The target is a bacterial Ltp family lipoprotein.

Target sequence, possibly a single domain: MTGFSRDGLIDQLSSPYGDGYDRDDATVAVDSLSVDWNEQAVRSARQYLEMSGFSCRGLIEQLSSDFGEKFTRSQATYGARQAGAC

Starting nanobody, numbered sequentially along its chain: QVQLQESGGGLVQAGGSLRLSCAASGSIFRIVYMGWYRQAPGKQRELLASILSAGSINYADSVKDRFTISRDNAKNTVYLQINSLKPEDTAVYYCNSRIRGGGGDIESYWGQGTQVTVSS

Here is the predicted structure of the unmutated complex.
């Protein structure tokens, strides 16, 4: 699984259209992982840039929004910078 | 599996308006992008308007003053309001959705298209 934020992965695992786990169980599972969330933000930023052009600010917003990928703003900024949009 | 259904096309006189709809159905976890494209006979498919899940909107320069994209997330539906129609807007209009799958890949889905014909 690649390109997910912490909260995005919890959402995926606990969604009835995803894996359907109870949300508390999904949270425990995700928090037990050794994940570099900054690196996940880089992978997600690259996926978006392959799909469409973005300004630096626009990509950070897509990565960090509750309606986007739900990275923290720090993680989204790191991802956008490392992917070359900033 | 995901299915997209366009509607709202038809025959209209120059200067008229239509509202196109695209409803997404199936096993939809997270739509990250909805876009409207068109293809006229003998021409390449072109992007007209898109909307990202965080709300960012993009328009092609050729239509930005006349077309408006919007969405209804509760219905997984995107709309394209097309105003001040010209004969050169005659084309098949396609909806595209890009959806993040469970493995983290973003997958692309297309509708069947809806015909818009503008008479002068």
């Amino acid at each position: 699984m690649t390109g997910f934020s912490r909260d995005g992965l919890i959402d995926q695992l606990s969604s009835p259209y995803g894996d359907g786990y109870d949300r508390d169980d999904a949270t425990v599972a995700v928090d037990s992982l050794s994940v570099d969330w900054n690196e996940q933000a880089v992978r997600s930023a690259r996926q978006y840039l392959e799909m469409s052009g973005f300004s630096c600010r626009g990509l950070i917003e897509q990565l960090s929004s509750d309606f986007g990928e739900k990275f923290t703003r720090s993680q989204a900024t790191y991802g956008a910078r490392q992917a070359g949009a900033c | 599996q995901v299915q997209l259904q366009e509607s709202g096309g038809g025959l209209v006189q120059a200067g008229g308006s239509l509202r196109l709809s695209c409803a997404a159905s199936g096993s939809i976890f997270r739509i990250v992008y909805m876009g409207w494209y068109r293809q006229a006979p003998g021409k390449q498919r072109e992007l007209l308007a898109s909307i990202l899940s965080a709300g960012s909107i993009n328009y092609a320069d050729s239509v930005k003053d006349r077309f408006t994209i919007s969405r209804d997330n509760a219905k997984n539906t995107v709309y394209l309001q097309i105003n001040s129609l010209k004969p050169e807007d005659t084309a098949v209009y396609y909806c595209n959705s890009r959806i993040r799958g469970g493995g983290g890949d973003i997958e692309s889905y297309w509708g069947q298209g809806t015909q818009v014909t503008v008479s002068s």

All structures and binding effects described here are computed predictions, and none was measured.

## Step 1: S53E/R98T

The swaps S53E/R98T were predicted to be very harmful. In the starting binder, Ser53 in CDR2 hydrogen-bonded to the target's Gln62 and Phe67 backbone, while Arg98 in CDR3 lay against target Met51 and bonded to its backbone. The variant could not be placed reliably on the target. A longer, charged glutamate may not fit the serine's niche, but either swap could have been responsible.

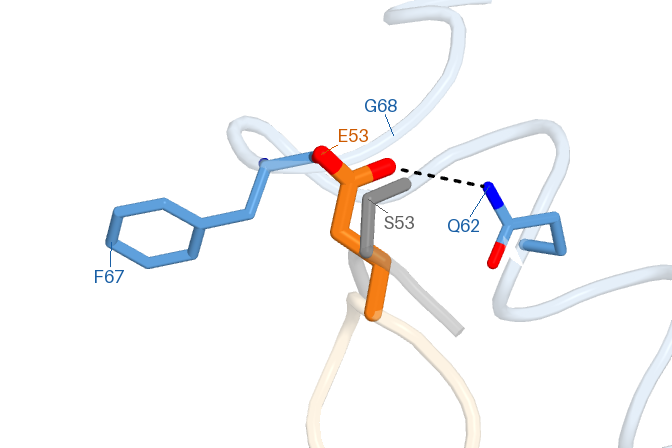
S53E is shown beside target Gln62, Phe67 and Gly68, with the old side chain gray, the new one orange and target residues blue. The close-ups each come from a single predicted structure, whose polar contacts are dashed; the text follows the consensus of the predictions, so the two can differ.

## Step 2: Y33F/L52P

Applied to the starting design, Y33F/L52P was predicted to diminish binding. Binder residue 33, in CDR1, moved its contact from target Met51 to target Ser52. The binder's Pro52 still met target Phe54, as the leucine had, and its Ser53 gained a backbone hydrogen bond to target Gln62. Leaving the nonpolar methionine, or constraining CDR2 with proline, may have outweighed that gain.

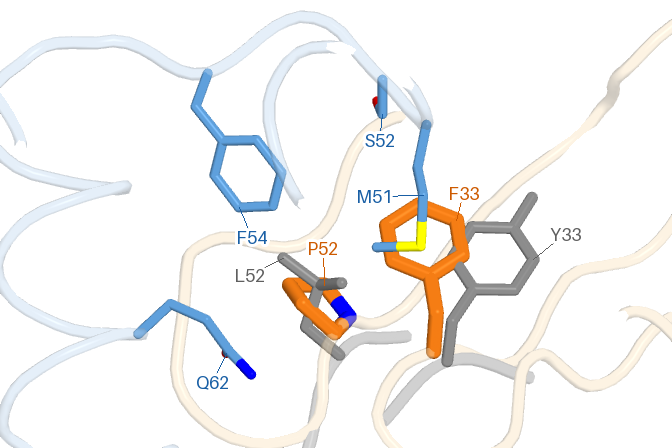
L52P and Y33F are shown with target Met51, Ser52, Phe54 and Gln62.

## Step 3: S53Y/R100T

S53Y/R100T was predicted to be severely damaging. The binder's Arg100 had rested against target Phe4 while forming a hydrogen bond with Gln47 and a salt bridge with Glu69. Threonine has neither that reach nor that charge, and tyrosine is much bulkier than the binder's Ser53. No dependable pose emerged to separate these explanations, and the starting design stayed.

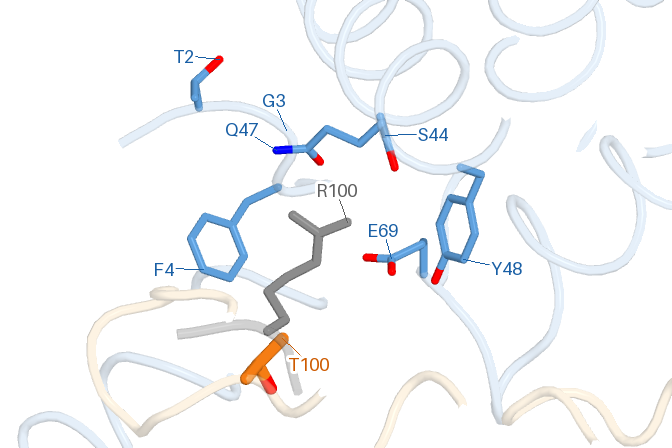
R100T is laid onto the earlier design's pose, near target Phe4, Ser44, Gln47 and Glu69.

## Step 4: S56I/G102P

The pair S56I/G102P was predicted to boost binding. Binder Ser56 had made no lasting contact, whereas Ile56 settled against target Phe54 and Gly58, a surface suited to a nonpolar side chain. Binder Pro102, like the glycine before it, only grazed the target, but neighboring Gly103 gained a backbone-to-backbone hydrogen bond with target Thr2. Binder Leu52 also reached target Gln62. Added packing, a stiffer CDR3 or both may explain the gain. Both swaps were carried forward in the best design so far.

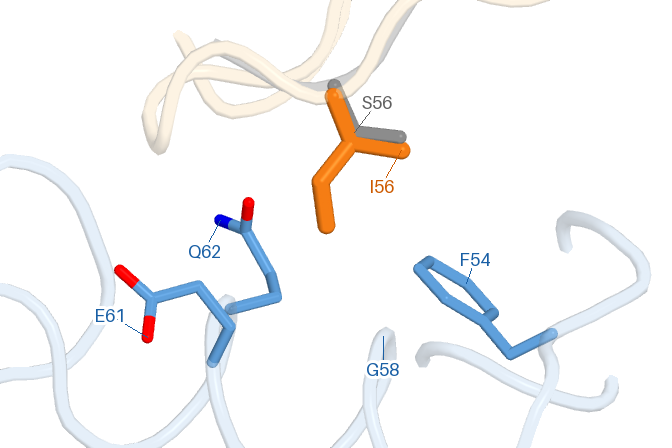
S56I is shown with target Phe54, Gly58, Glu61 and Gln62.

## Step 5: F29Y/A54Q

With F29Y/A54Q, binding was predicted to diminish sharply. Binder Phe29 had lain against target Phe4, Asp11, Gln12 and Ser15. Binder Ala54 had sat against the helix bearing target Glu61 and Gln62, its backbone bonded to the latter. Glutamine may be too large for so close an approach, although the variant's placement was uncertain and the tyrosine may also have mattered.

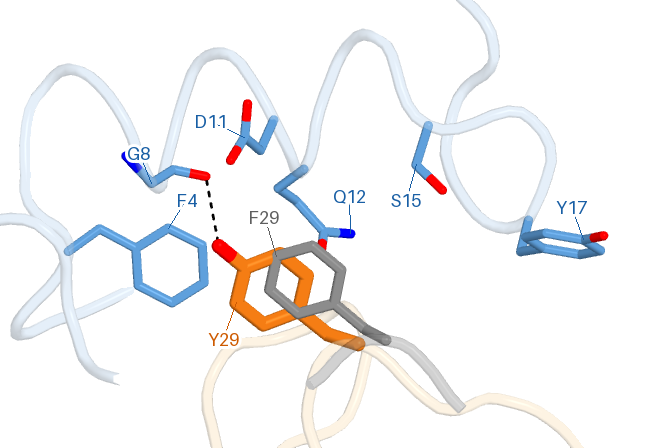
F29Y is shown among target Phe4, Asp11, Gln12 and Ser15.

## Step 6: I56Q/R100Q

I56Q/R100Q was predicted to be harmful. Binder Gln56 kept the contact with target Phe54 but lost Gly58. Binder Gln100 merely brushed target Gln12, giving up the arginine's contacts with target Phe4, Ser44, Gln47 and Glu69, and the backbone bond to target Thr2 also disappeared. A neutral amide cannot form a salt bridge, which probably contributed.

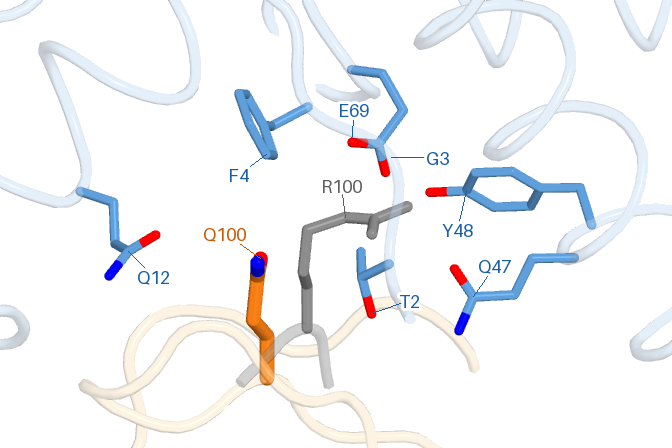
R100Q is shown with target Phe4, Gln12, Gln47 and Glu69.

## Step 7: G103S/G104N

Replacing two CDR3 glycines through G103S/G104N was predicted to be damaging. Their backbones had bonded to target Thr2 and Gln47, respectively. Binder Ser103 made no lasting contact, while Asn104 turned to target Thr2 and Phe4, bonding to the threonine's backbone. Binder Val32 also lost target Met51. Glycine permits backbone shapes that other residues resist, and this loop may rely on them.

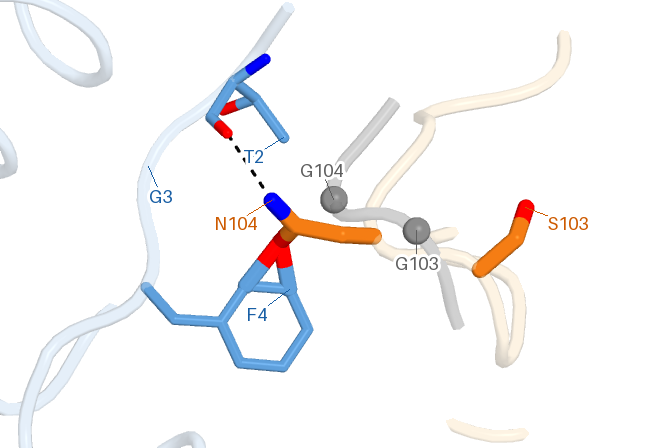
G103S and G104N are shown beside target Thr2, Gly3 and Phe4.

## Step 8: R100K/G104R

R100K/G104R was predicted to diminish binding. Binder Lys100 preserved the salt bridge to target Glu69, but not the hydrogen bonds to Ser44 and Gln47 or the contact with Phe4. Binder Arg104 met target Phe4 and Gln12 and paired with Asp19, yet the loop's backbone bonds to target Thr2 and Gln47 were gone. Positive charge alone may therefore be a poor substitute for the flat, hydrogen-bonding guanidinium group at position 100.

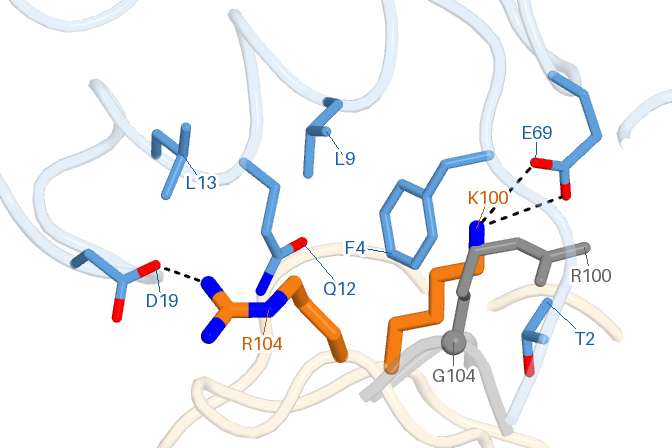
R100K and G104R are shown with target Phe4, Gln12, Asp19 and Glu69.

## Step 9: S27D/L52I

The combination S27D/L52I was predicted to be harmful. Binder Asp27 made fuller contact with target Tyr17 than serine had. However, binder Ile52 lost target Tyr48 while keeping Phe54 and Gln62, and binder Val32 lost target Met51. Isoleucine branches closer to the backbone than leucine and may fill this aromatic site less well.

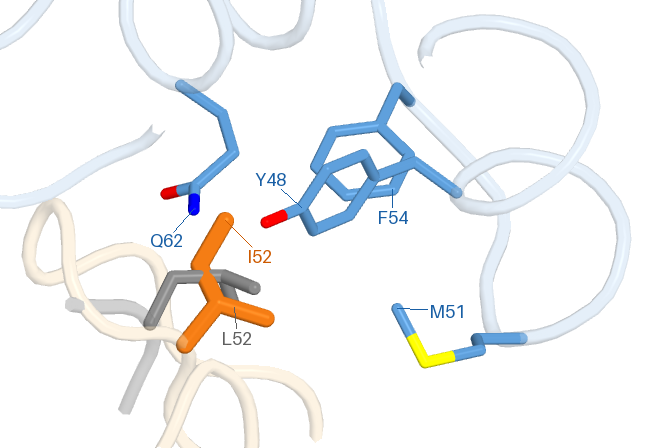
L52I is shown with target Tyr48, Met51, Phe54 and Gln62.

## Step 10: F29S/A54N

F29S/A54N was predicted to be highly damaging. The binder shifted on the target: its Ser29 retained none of the phenylalanine's contacts, and its Asn54 lay against target Ala29 instead of Glu61 and Gln62. As in step 5, crowding at binder position 54 was plausible but could not be separated from the swap in CDR1.

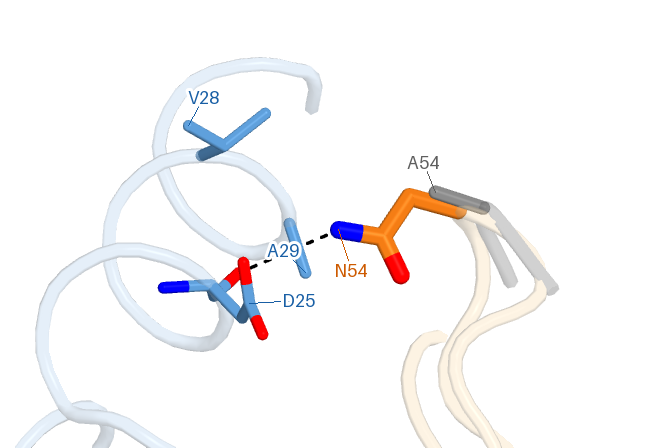
A54N is shown near target Asp25, Val28 and Ala29, with the old binder laid onto the new pose.

## Step 11: Y33T/R98Q

Y33T/R98Q was predicted to diminish binding greatly. Binder Arg98 had leaned on target Met51, which binder Tyr33 only grazed, and the variant gave no trustworthy pose. Such modest contacts do not readily explain so large an effect.

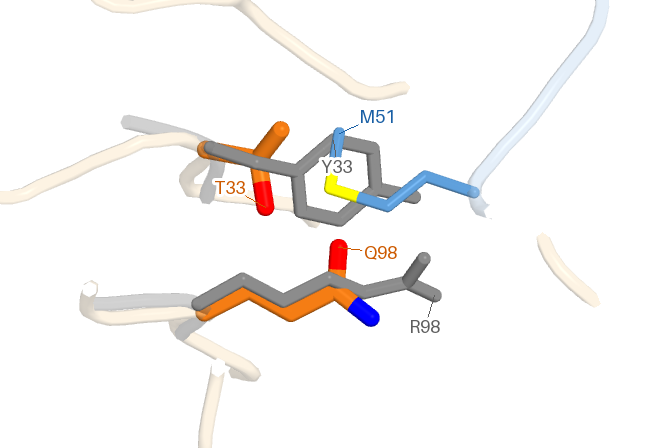
Y33T and R98Q are shown beside target Met51.

## Step 12: L52I/I106L

The swaps L52I/I106L were predicted to be damaging. Binder Ile52 again failed to reach target Tyr48, and Leu106 in CDR3 kept target Gln47 but lost Met51. The binder also lost Val32's contact with that methionine and Gly103's bond to target Thr2. Since both swaps preserved size and nonpolar character, side-chain shape was the likely cause.

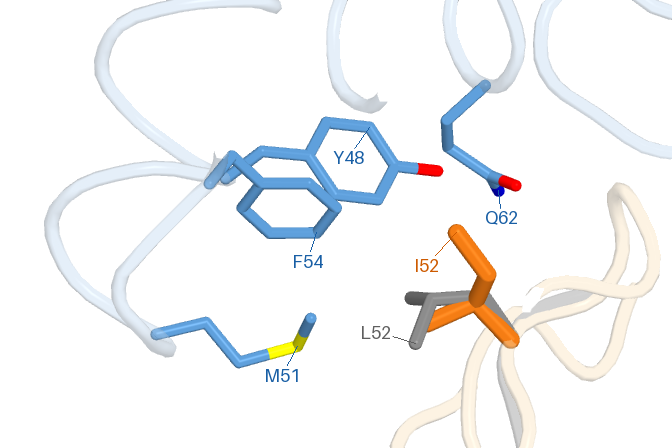
L52I is shown amid target Tyr48, Met51, Phe54 and Gln62.

## Step 13: G26H/D105R

G26H/D105R was predicted to be harmless, leaving binding about the same, and was not carried forward. Binder residue 26 lost a glancing contact with target Tyr17, while residue 105 skimmed target Thr2 and Gln47 with either charge. Binder Arg30 lost both its salt bridge to target Asp11 and its proximity to the like-charged target Lys70, suggesting that this arrangement offered little net benefit.

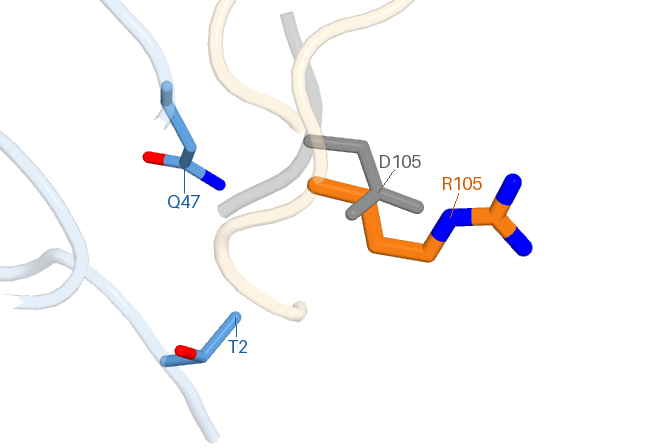
D105R is shown with target Thr2 and Gln47.

## Step 14: R30S/Y33L

R30S/Y33L was predicted to be advantageous. Binder Arg30 had formed salt bridges with target Asp11 and Glu69, but close to the positive Lys70, whereas Ser30 made no lasting contact. Binder Leu33 pressed against target Met51, which the tyrosine had only brushed, and binder Ile56 reached target Glu61. Better nonpolar packing, relief of repulsion or both may have outweighed the lost salt bridges. These swaps joined S56I/G102P in the best design so far.

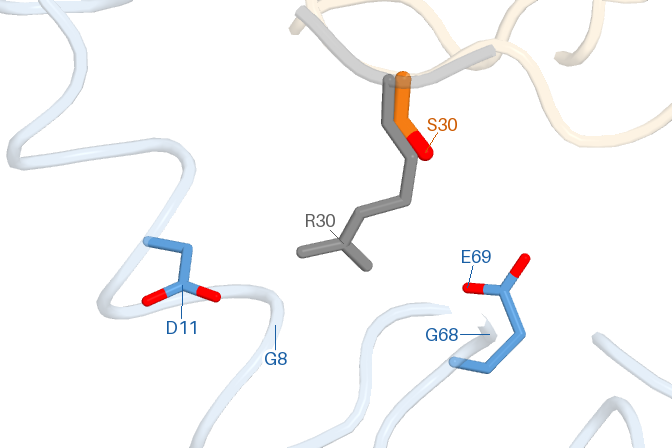
R30S is shown with target Gly8, Asp11, Gly68 and Glu69.

## Step 15: I28S/I56N

Against this new baseline, I28S/I56N was predicted to be harmful. Binder residue 28 gave up only a faint contact with target Tyr17. Binder Ile56 had covered target Gly58, Glu61 and Gln62, whereas Asn56 scarcely reached target Phe54 and Gly58. Together with step 6, this suggested that polar amides suit that helix surface less well than isoleucine.

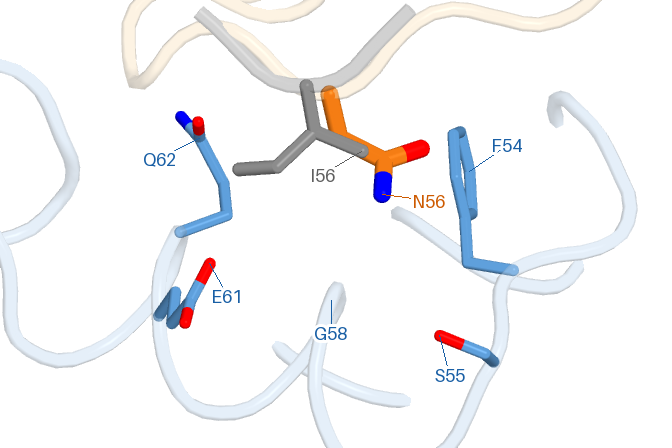
I56N is shown beside target Phe54, Gly58, Glu61 and Gln62.

## Step 16: A54N/R100Y

Under A54N/R100Y, binding was predicted to diminish steeply. No reliable complex was obtained. The swaps enlarged the binder's alanine beside target Gln62 and removed the arginine that engaged target Phe4, Ser44, Gln47 and Glu69. Tyrosine offers a flat surface but no positive charge, so both CDR2 and CDR3 may have lost their footing.

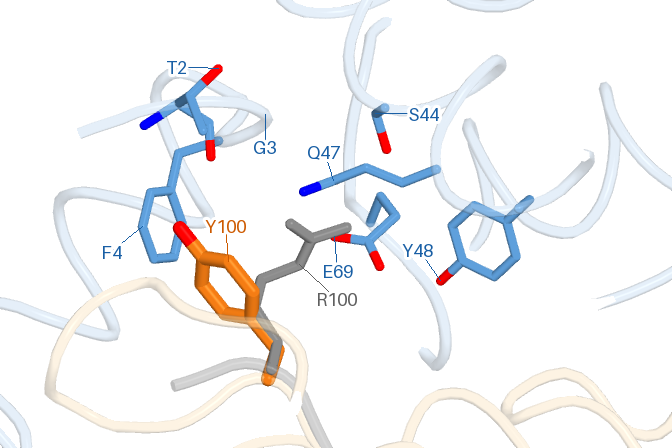
R100Y is laid onto the earlier design's pose, beside target Phe4, Ser44, Gln47 and Glu69.

## Step 17: L52I/G103F

L52I/G103F was predicted to be very harmful. Binder Ile52 once more lost target Tyr48, while the binder's Leu33 and Ile56 lost target Met51 and Gln62, respectively. Binder Phe103 kept the backbone bond to target Thr2, but its ring added no contact. The thinner packing fits a decline without fully explaining its size.

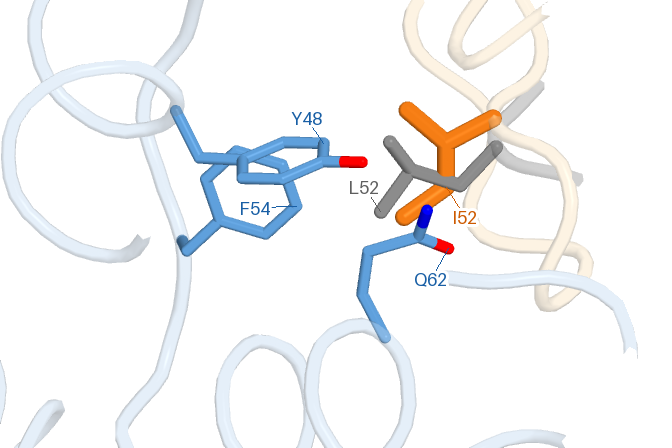
L52I is shown next to target Tyr48, Phe54 and Gln62.

## Step 18: F29I/I56L

F29I/I56L was predicted to be tolerated, with no clear change in binding, and was not adopted. Binder residue 29 moved from target Gln12 to Ser15 and Tyr17. Binder Leu56 kept target Gly58 and exchanged Glu61 and Gln62 for Phe54, while binder Leu33 lost target Met51. The new packing may have roughly balanced what was lost.

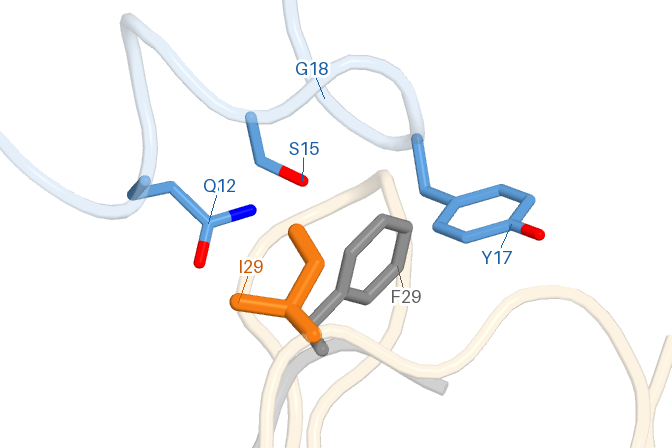
F29I is shown with target Gln12, Ser15, Tyr17 and Gly18.

## What the predictions favor

The best design overall carried R30S/Y33L/S56I/G102P. Together, these swaps were predicted to boost binding greatly over the start, and the interface was modelled with confidence.

Final sequence: QVQLQESGGGLVQAGGSLRLSCAASGSIFSIVLMGWYRQAPGKQRELLASILSAGIINYADSVKDRFTISRDNAKNTVYLQINSLKPEDTAVYYCNSRIRGPGGDIESYWGQGTQVTVSS

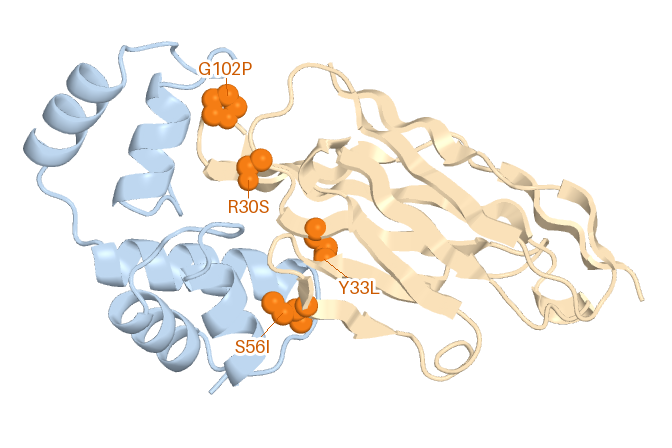
The whole final complex is shown with the target pale blue, the binder pale orange and the side chains of R30S/Y33L/S56I/G102P as orange spheres.

Because every step paired two swaps, the preferences of single positions remain inferences. In CDR2, the predictions favor leucine at 52 against target Tyr48, Phe54 and Gln62, followed by the small Ser53 and Ala54, which hydrogen-bond to target Gln62 through side chain and backbone, respectively. Binder position 56 appears to want an aliphatic residue, either isoleucine or leucine, over target Gly58.

In CDR3, they favor arginine at 100, spanning target Phe4, Ser44, Gln47 and Glu69, and glycines at 103 and 104, whose backbones bond to target Thr2 and Gln47. Proline suits binder position 102. Target Met51 is best surrounded by the binder's Val32, Leu33, Arg98 and Ile106. In CDR1, position 29 accepts phenylalanine or isoleucine, and position 30 needs no charge.

The predictions argue against enlarging binder residues 53 or 54, replacing Arg98, Arg100 or the glycines at 103 and 104, and placing a polar amide at 56. They also disfavor isoleucine at 52, which lost contact with target Tyr48 every time it was tried.